# Fitting an antibody to a cold-shock protein

A lysine sits in a loop of the target, a cold-shock protein, beside a spread of aromatic side chains on its β-strands. An antibody Fv spans both features. Every structure and every shift in binding described here comes from computation, not experiment.

Target sequence: MSERETGTVKWFNEAKGYGFISRESGGDVFVHYSDIQGSGFRTLREGQRVEFSVQQGEKGPKAVDVRALDSSSSESGGAHW

Starting antibody: VH: QVQLQQSGPRLVRPSQTLSLTCAISGDSISKNFYIWSWIRQSPSRGLEWLGRTLVYWVQVNDYAVSVKSRITVNPDTSRNQFTLQLNSVTPEDTALYYCARDPELDSPNQLDYWGQGTLVTVSS VL: QSALTQPASVSGSPGQSITISCTGTSSFVIKGDLVSWYQQHPDKAPKVLLYDVSIRPSGVSSRFSGSKSGNTASLTISGLQAEDQADYHCSSYRGRAVLVFGGGTKLTVL

Here is the predicted structure of the unmutated complex.
């Protein structure tokens, strides 16, 4: 199974659909909206704690299977989509 | 100075593949989180966003639902360009096609540089 | 049938002010300040006039100003000049990286 890490959302642009997570292990990992788990419209907020797995991309790591660790604040972020 | 120069055929037969190229000068396709998009324009539908590619950190593509089954946007970092491939075209795909740049997330939400446009006619 | 509705045409005389509206349909809420405006002269690519509702990029005349109230954004052009005759397009995001444009407005300067 993919190893799981925890981190904190550094920033996420809901309109463009991507952002970065600061890894507890150090460094940043890219996140795309399609890799955020949950029902409904999936988004993230700055400072949100998350759990994820990492895939290596060509120039840097990408987070996959991203799940919020905070209570219900991980849903649509005030937006539909 | 950033410039986007388009090239490709102006006439395509129905059922064939439309292929266009956008060459970038004065900037790098893989620099930061710039997003590189294709847009088309027709009298009946106005401006219509088709899809995009982001290649800086990882390659990520997103496509408009209306064309998702037929479209591919391919970056070519070695040539500093990106292409549009639209399969199985019909006369409804006749339009003026543009490429454009969208700045990174912490920058303004805008398409700040556009190619010159390529009018593509799909007809027998 | 665009998610953003603009008037098809507007007109004005040199020196006047005009306003072009951009309204989300009942099923489309314009999120935050995610509104941009583009000017397009005949046979030319669109050029960004405003982003984030009201911010002018470097080199854009202060005669162009923008605002948003509720689900309607507005572009105001003051001191109309002949070169302002063009098509004007608003844009926003539908979310999940989907960029949308209004139907466009043809401005005629008398």
């Amino acid at each position: 199974m993919s190893e799981r890490e925890t981190g904190t959302v550094k920033w996420f642009n809901e309109a463009k659909g991507y952002g970065f997570i600061s890894r507890e292990s150090g460094g940043d990992v890219f996140v795309h909206y399609s890799d955020i788990q949950g029902s409904g419209f999936r988004t993230l907020r700055e400072g949100q704690r998350v759990e994820f797995s990492v895939q290596q991309g060509e120039k840097g790591p990408k987070a996959v299977d991203v799940r919020a660790l905070d209570s219900s604040s991980s849903e649509s972020g005030g937006a539909h989509w | 100075q950033v410039q986007l120069q388009q090239s490709g055929p102006r006439l395509v037969r129905p059922s064939q593949t439309l292929s266009l190229t956008c060459a970038i000068s004065g900037d790098s396709i893989s620099k930061n989180f710039y997003i590189w998009s294709w847009i088309r324009q027709s009298p009946s539908r106005g401006l219509e966003w088709l899809g995009r590619t982001l290649v800086y950190w990882v390659q990520v593509n997103d496509y408009a639902v209306s064309v998702k089954s037929r479209i591919t946007v391919n970056p070519d970092t070695s040539r500093n360009q990106f292409t549009l491939q639209l399969n199985s075209v019909t006369p409804e795909d006749t339009a003026l096609y543009y490429c454009a740049r969208d700045p990174e997330l912490d920058s303004p939400n805008q398409l700040d540089y556009w190619g010159q446009g390529t009018l593509v006619t799909v007809s027998s | 049938q665009s998610a953003l509705t603009q008037p098809a045409s507007v007109s004005g005389s040199p020196g006047q002010s005009i306003t072009i509206s951009c309204t989300g349909t009942s099923s489309f809420v314009i999120k935050g300040d995610l509104v941009s405006w583009y000017q397009q002269h005949p046979d030319k690519a669109p050029k960004v006039l405003l982003y984030d509702v009201s911010i002018r990029p470097s080199g854009v005349s202060s005669r162009f100003s923008g605002s948003k109230s509720g689900n309607t954004a507005s572009l105001t052009i003051s001191g109309l000049q002949a070169e302002d005759q063009a098509d004007y397009h608003c844009s926003s995001y539908r979310g999940r990286a989907v960029l949308v444009f209004g139907g466009g407005t043809k401005l005629t300067v008398l």

Antibody residues carry a VH or VL label, and unlabelled residues belong to the target. Numbering is sequential along each chain.

## The CDR3 loops and the aromatic face

Step 1. What do VH Glu104→Arg, VL Tyr93→Gly and VL Arg94→Phe do to the starting design?

Prediction: The variant scores far below it and is dropped. Originally VH Glu104 grazes Lys16 and Tyr18, VL Tyr93 rests on Ala15, and VL Arg94 has no lasting contact. The variant cannot be placed reliably, so repulsion near Lys16 and lost packing are only possible causes.

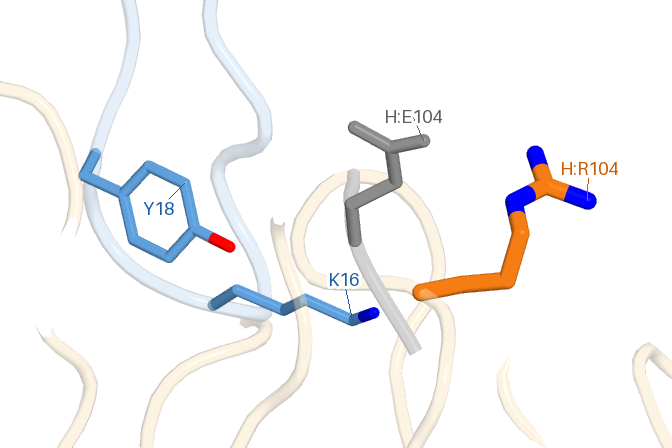
VH Glu104→Arg near Lys16 and Tyr18, overlaid on the earlier pose, with the old side chain gray, the new one orange and target residues blue. Here and below, any dashes link polar atoms that lie close in one sampled model; the discussion ignores those that don't recur across predictions.

Step 2. How does VH Trp57→Gln fare with VL Tyr93→Ile?

Prediction: The pair is predicted to destabilize the complex severely, so the start remains the running best. VH Trp57 lies against Phe20, Phe30, Gly60 and Pro61, a surface that small, polar glutamine probably covers poorly. The new contacts are too uncertain to confirm this.

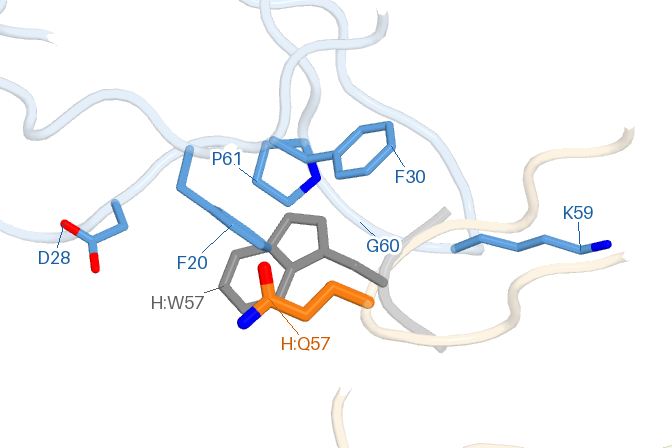
VH Trp57→Gln beside Phe20, Phe30, Gly60 and Pro61.

Step 3. What follows from VL Tyr93→Phe and VL Arg96→Pro?

Prediction: This design is predicted to bind more tightly and becomes the running best. VL Phe93 keeps Ala15 and adds Trp81, while VL Pro96 keeps Tyr33 and trades Phe41 for Trp81. VL Ala97 also reaches Tyr33. Less polar side chains plausibly suit these aromatic partners, though neither mutation is tested alone.

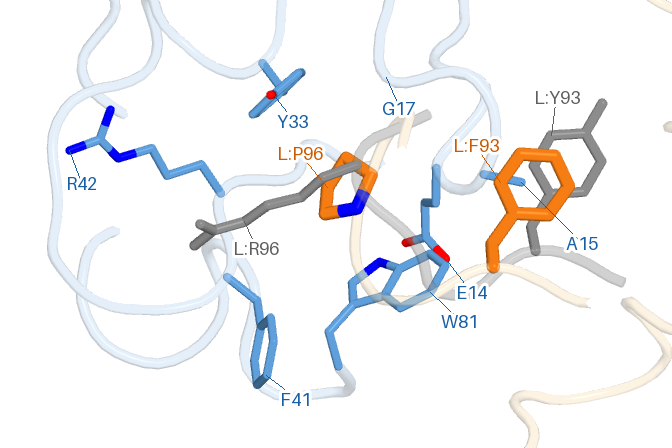
VL Arg96→Pro and VL Tyr93→Phe among Ala15, Tyr33, Phe41 and Trp81.

Step 4. What does VL Pro96→Leu do?

Prediction: Leucine scores below proline, which stays. It retains Tyr33 and reaches Glu14, Arg42 and Thr43, but gives up Trp81. Proline's compact ring or its restraint on the loop may matter more than a wider reach.

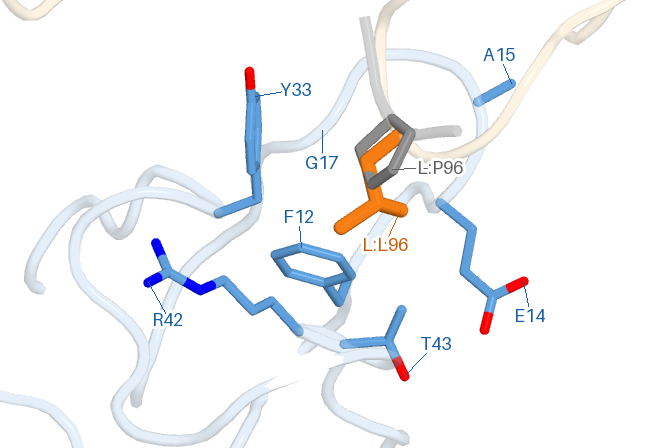
VL Pro96→Leu with Glu14, Tyr33, Arg42 and Thr43.

Step 5. And VH Pro103→Ala?

Prediction: The variant scores about level with the running best and is not adopted. Either residue hydrogen-bonds to Lys16 through its backbone, which probably explains the tolerance, even though VH Phe33 loses touch with Phe30.

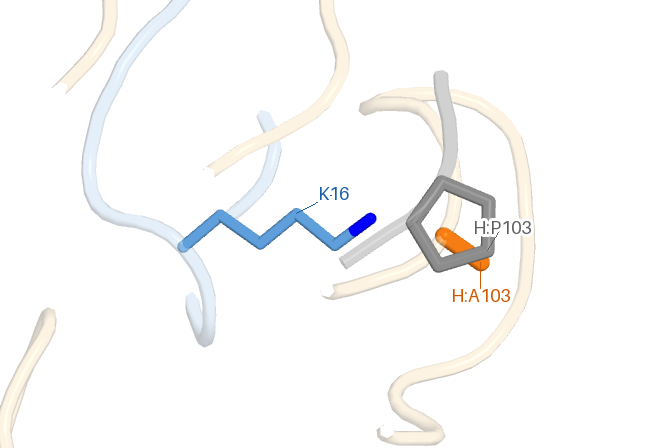
VH Pro103→Ala next to Lys16.

## CDR-H2 and the surrounding loops

Step 6. What happens with VH Trp57→Lys and VL Lys31→Ile?

Prediction: The antibody is predicted to bind far more weakly, and both are discarded. VH Lys57 only brushes Lys59 and Gly60, losing tryptophan's aromatic packing and backbone hydrogen bonds. VL Ile31 meets Phe41 but forfeits Trp81 and a salt bridge to Glu14. Either mutation could account for the decline.

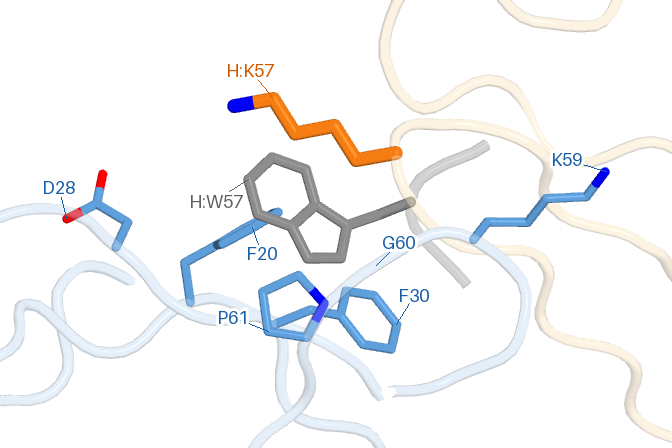
VH Trp57→Lys with Phe20, Phe30, Lys59 and Gly60.

Step 7. How do VH Ser30→Thr and VH Trp57→Phe compare with the running best?

Prediction: They score below it and are set aside. VH residue 30 skims Lys59 either way. VH Phe57 holds Phe20 and the backbone bond to Lys59 but loses Phe30, Gly60 and Pro61, suggesting that a single ring cannot span this patch.

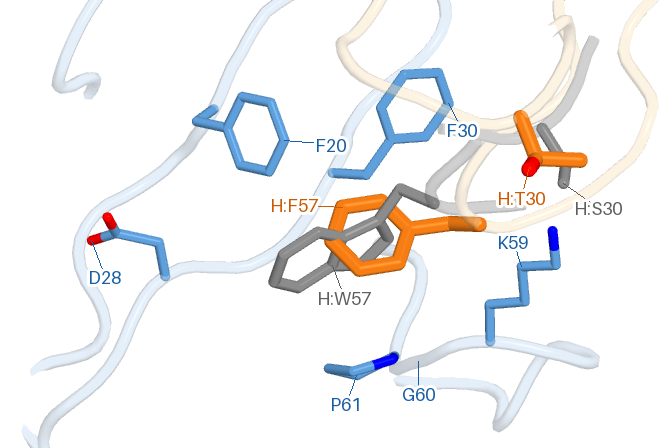
VH Trp57→Phe and VH Ser30→Thr near Phe20, Phe30, Lys59 and Pro61.

Step 8. What comes of VH Arg52→Tyr, VH Pro108→Thr and VL Gly95→Leu?

Prediction: Together they are predicted to destabilize the complex, and none is kept. VH Thr108 gains a backbone bond to Lys16, and VL Leu95 settles against Glu14 and Ala15. However, the hydrogen bonds from VH Arg52 and VH Pro103 to Lys16 disappear, as does that from VH Asp62 to His32. These losses apparently outweigh the gains.

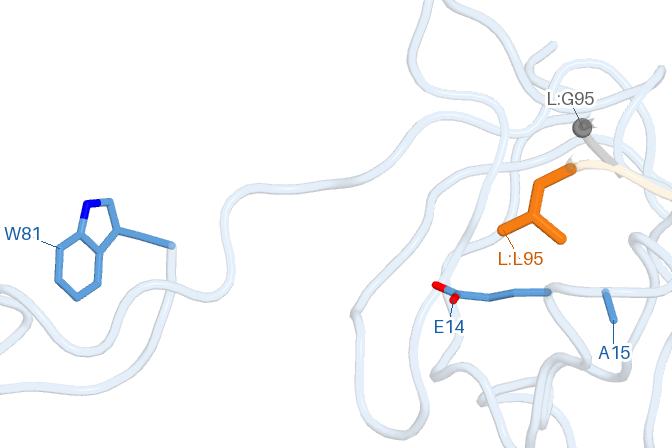
VL Gly95→Leu beside Glu14, Ala15 and Trp81.

Step 9. What is the effect of VH Gln59→His?

Prediction: Computed binding is essentially unchanged, and glutamine stays. Its backbone hydrogen bond to Glu58 vanishes with nothing in its place, so that contact seems to contribute little.

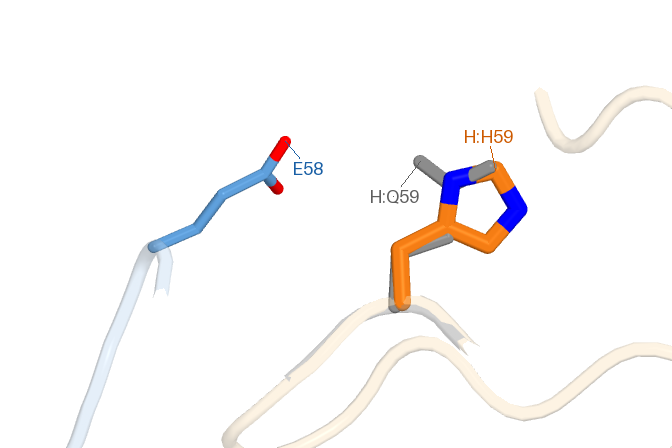
VH Gln59→His near Glu58.

## The light chain around Tyr33

Step 10. Where does VL Pro96→Ile land?

Prediction: It scores below the running best, which stands. Like leucine, isoleucine touches Tyr33, Arg42 and Thr43 while losing Trp81. Hydrophobicity alone does not appear to replace proline's shape.

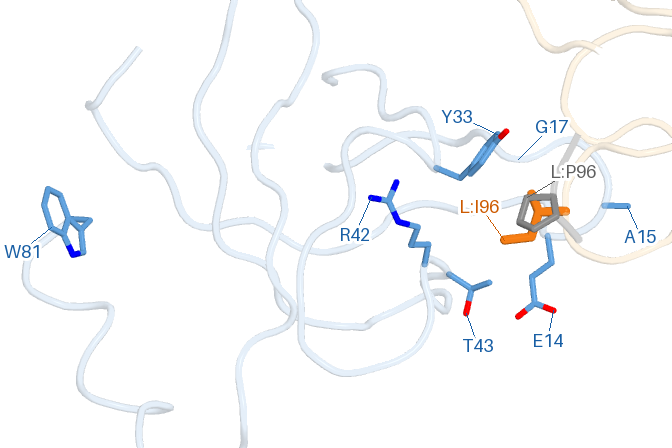
VL Pro96→Ile with Tyr33, Arg42, Thr43 and Trp81.

Step 11. What if VL Lys31→Gly accompanies VL Pro96→Ile?

Prediction: This variant is predicted to bind more weakly than the running best and is dropped. Glycine cannot form the salt bridge to Glu14, VL Ile96 contacts only Tyr33, and both positions release Trp81. Since isoleucine is unfavorable alone, glycine's share is unclear.

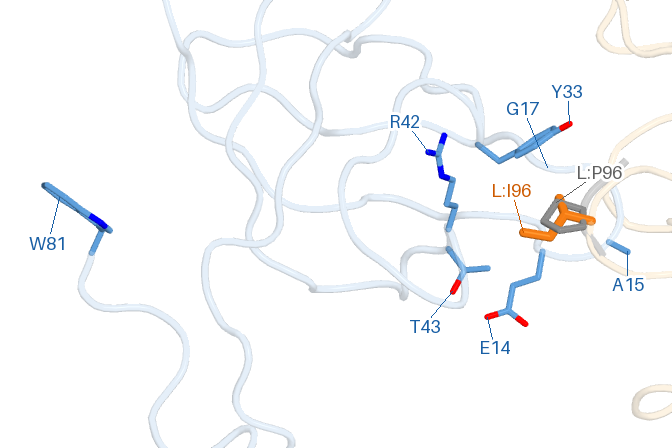
VL Pro96→Ile near Glu14, Tyr33 and Trp81.

## The heavy chain around Trp11 and Lys16

Step 12. What do VH Phe33→Leu, VH Leu105→Gly and VH Ser107→Lys do together?

Prediction: They are predicted to stabilize the complex, and all carry forward. VH Leu33 keeps Phe20 and exchanges Phe30 for packing against Trp11 and Tyr18. VH Gly105 surrenders leucine's packing on those same rings but adds a backbone bond to Tyr18, while the backbone of VH Lys107 bonds to Lys16. Nearby, VH Asp106 meets Trp11 and VH Asn109 bonds to Asn13. Removing bulk may let CDR-H3 bring its backbone closer, but the credit belongs to the set.

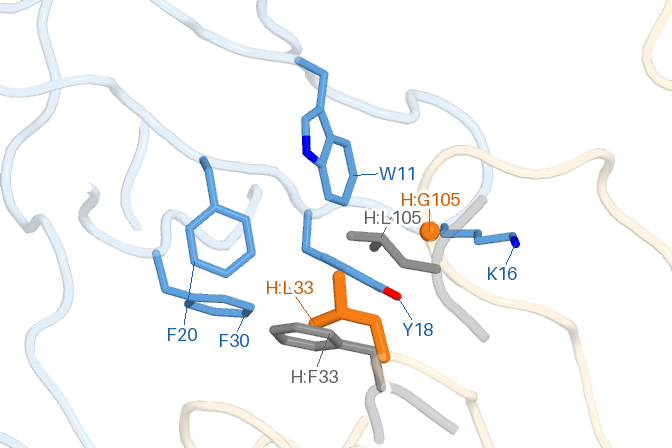
VH Phe33→Leu and VH Leu105→Gly among Trp11, Tyr18, Phe20 and Phe30.

Step 13. How does VH Asn109→Phe fare?

Prediction: It scores above the running best and replaces it. Phenylalanine gives up the hydrogen bond to Asn13 but still lies against Lys16. VH Asp102 now also presses on Lys16, and the VH Lys107 backbone picks up Asn13. The ring plausibly suits the hydrocarbon stem of the target's lysine.

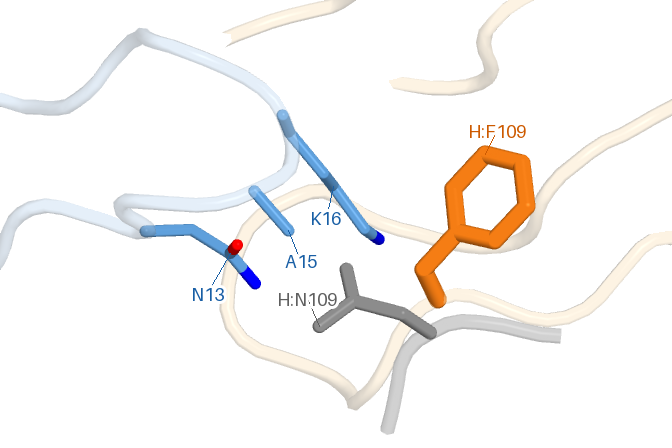
VH Asn109→Phe with Asn13, Ala15 and Lys16.

## Across the VH and VL surfaces

Step 14. What results from VH Glu104→Met with VL Pro96→Ser?

Prediction: The pair is predicted to destabilize the complex and is not kept. VH Met104 swaps a backbone bond to Lys16 for contact with Tyr18. VL Ser96 keeps Tyr33 and bonds to the Glu14 backbone, but loses Phe41 and Trp81, both of which proline touches in the running best. The new contacts seem a poor exchange.

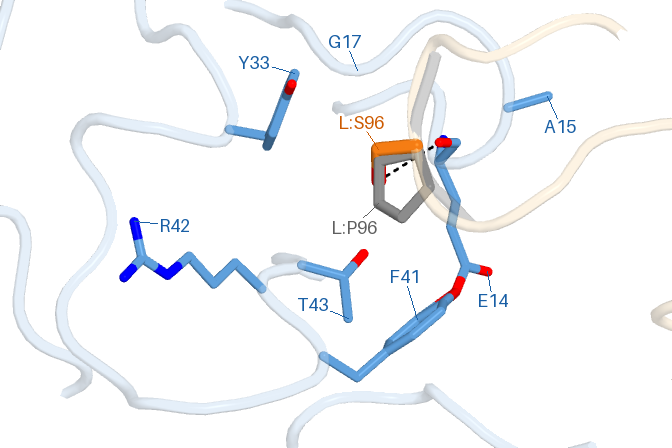
VL Pro96→Ser beside Glu14, Tyr33 and Phe41.

Step 15. What about VH Arg52→Ser and VH Val58→Trp?

Prediction: The variant scores below the running best, which is retained. VH Trp58 leaves Phe30 for Gly57, Pro61 and Lys62, and bonds to Gly60 as VH Trp57 loses its own bond there. VH Ser52 lacks arginine's bond to the Lys16 backbone, probably because it is too short.

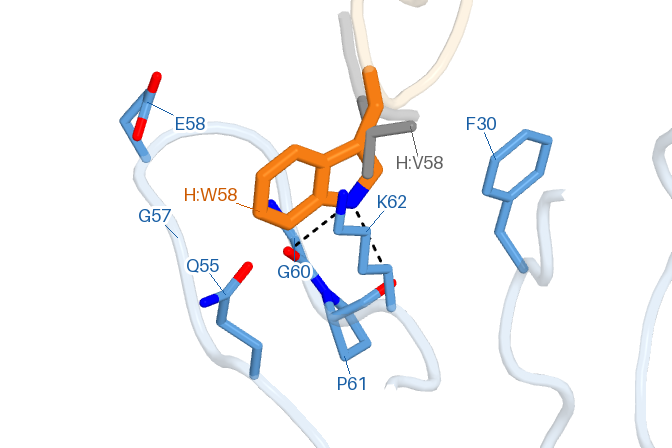
VH Val58→Trp with Phe30, Gly57, Gly60, Pro61 and Lys62.

Step 16. How does the complex respond to VH Val58→Thr and VL Phe93→Ile?

Prediction: The antibody is predicted to bind more weakly, so both are dropped. VH Thr58 leaves Phe30 and only grazes Glu58, perhaps because a hydroxyl suits that ring less than a methyl does. VL Ile93 preserves Ala15 and Trp81, but the VL Lys31 salt bridge to Glu14 breaks, so either mutation may contribute.

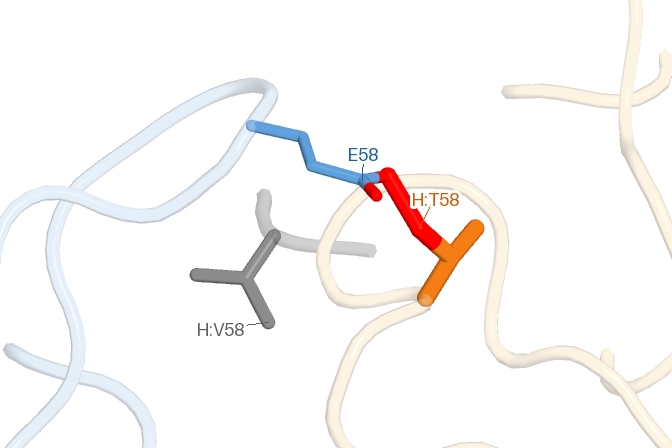
VH Val58→Thr near Glu58, with the earlier antibody overlaid on the new pose.

Step 17. What do VH Gly105→Ser and VH Phe109→Gln change?

Prediction: The result scores below the running best and is set aside. VH Ser105 still engages Asn13 and Tyr18, while VH Gln109 replaces packing on Lys16 with a backbone bond. The contacts gained by VH Asp102 and VH Lys107 in step 13 disappear, consistent with phenylalanine helping to organize this loop.

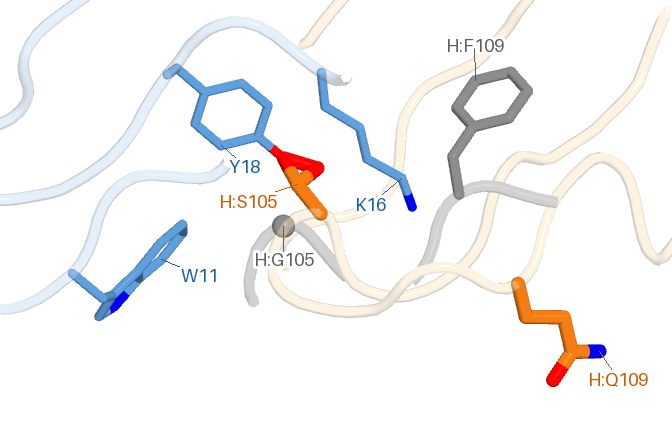
VH Gly105→Ser and VH Phe109→Gln among Trp11, Lys16 and Tyr18.

## The whole interface

The overall best is the design from step 13, carrying VH Phe33→Leu, VH Leu105→Gly, VH Ser107→Lys, VH Asn109→Phe, VL Tyr93→Phe and VL Arg96→Pro. It is predicted to bind far more tightly than the start, with moderate confidence in the modelled interface.

Final antibody: VH: QVQLQQSGPRLVRPSQTLSLTCAISGDSISKNLYIWSWIRQSPSRGLEWLGRTLVYWVQVNDYAVSVKSRITVNPDTSRNQFTLQLNSVTPEDTALYYCARDPEGDKPFQLDYWGQGTLVTVSS VL: QSALTQPASVSGSPGQSITISCTGTSSFVIKGDLVSWYQQHPDKAPKVLLYDVSIRPSGVSSRFSGSKSGNTASLTISGLQAEDQADYHCSSFRGPAVLVFGGGTKLTVL

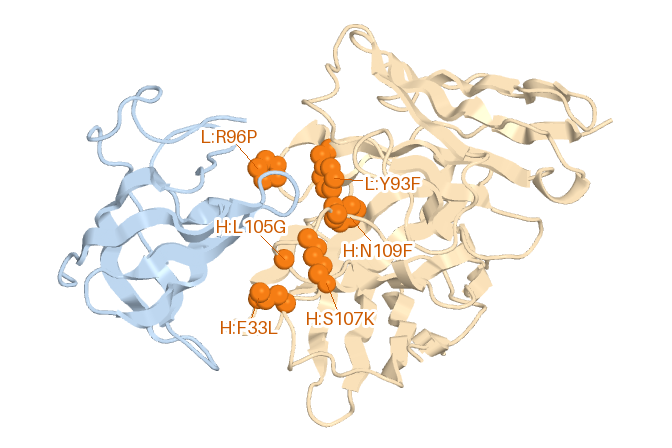
The final complex, with the target pale blue, the antibody pale orange and the side chains that differ from the start as orange spheres.

On the aromatic face, the predictions favor a broad tryptophan at VH 57 across Phe20 and Phe30, a small nonpolar valine at VH 58, and leucine at VH 33 against Trp11. Around Lys16, they favor a salt bridge from VH Asp102, a long hydrogen-bond donor in VH Arg52, phenylalanine at VH 109, and close CDR-H3 backbone contacts with glycine at VH 105. In the light chain, they favor proline at VL 96 against Tyr33 and Trp81, phenylalanine at VL 93, and lysine at VL 31 opposite Glu14.

The preferences at VL 96 and VH 109 rest on single mutations, while the others are inferred from combinations or contacts. The predictions argue against shrinking VH Trp57, replacing VL Pro96, or trading the hydrogen bonds around Lys16 for extra packing elsewhere.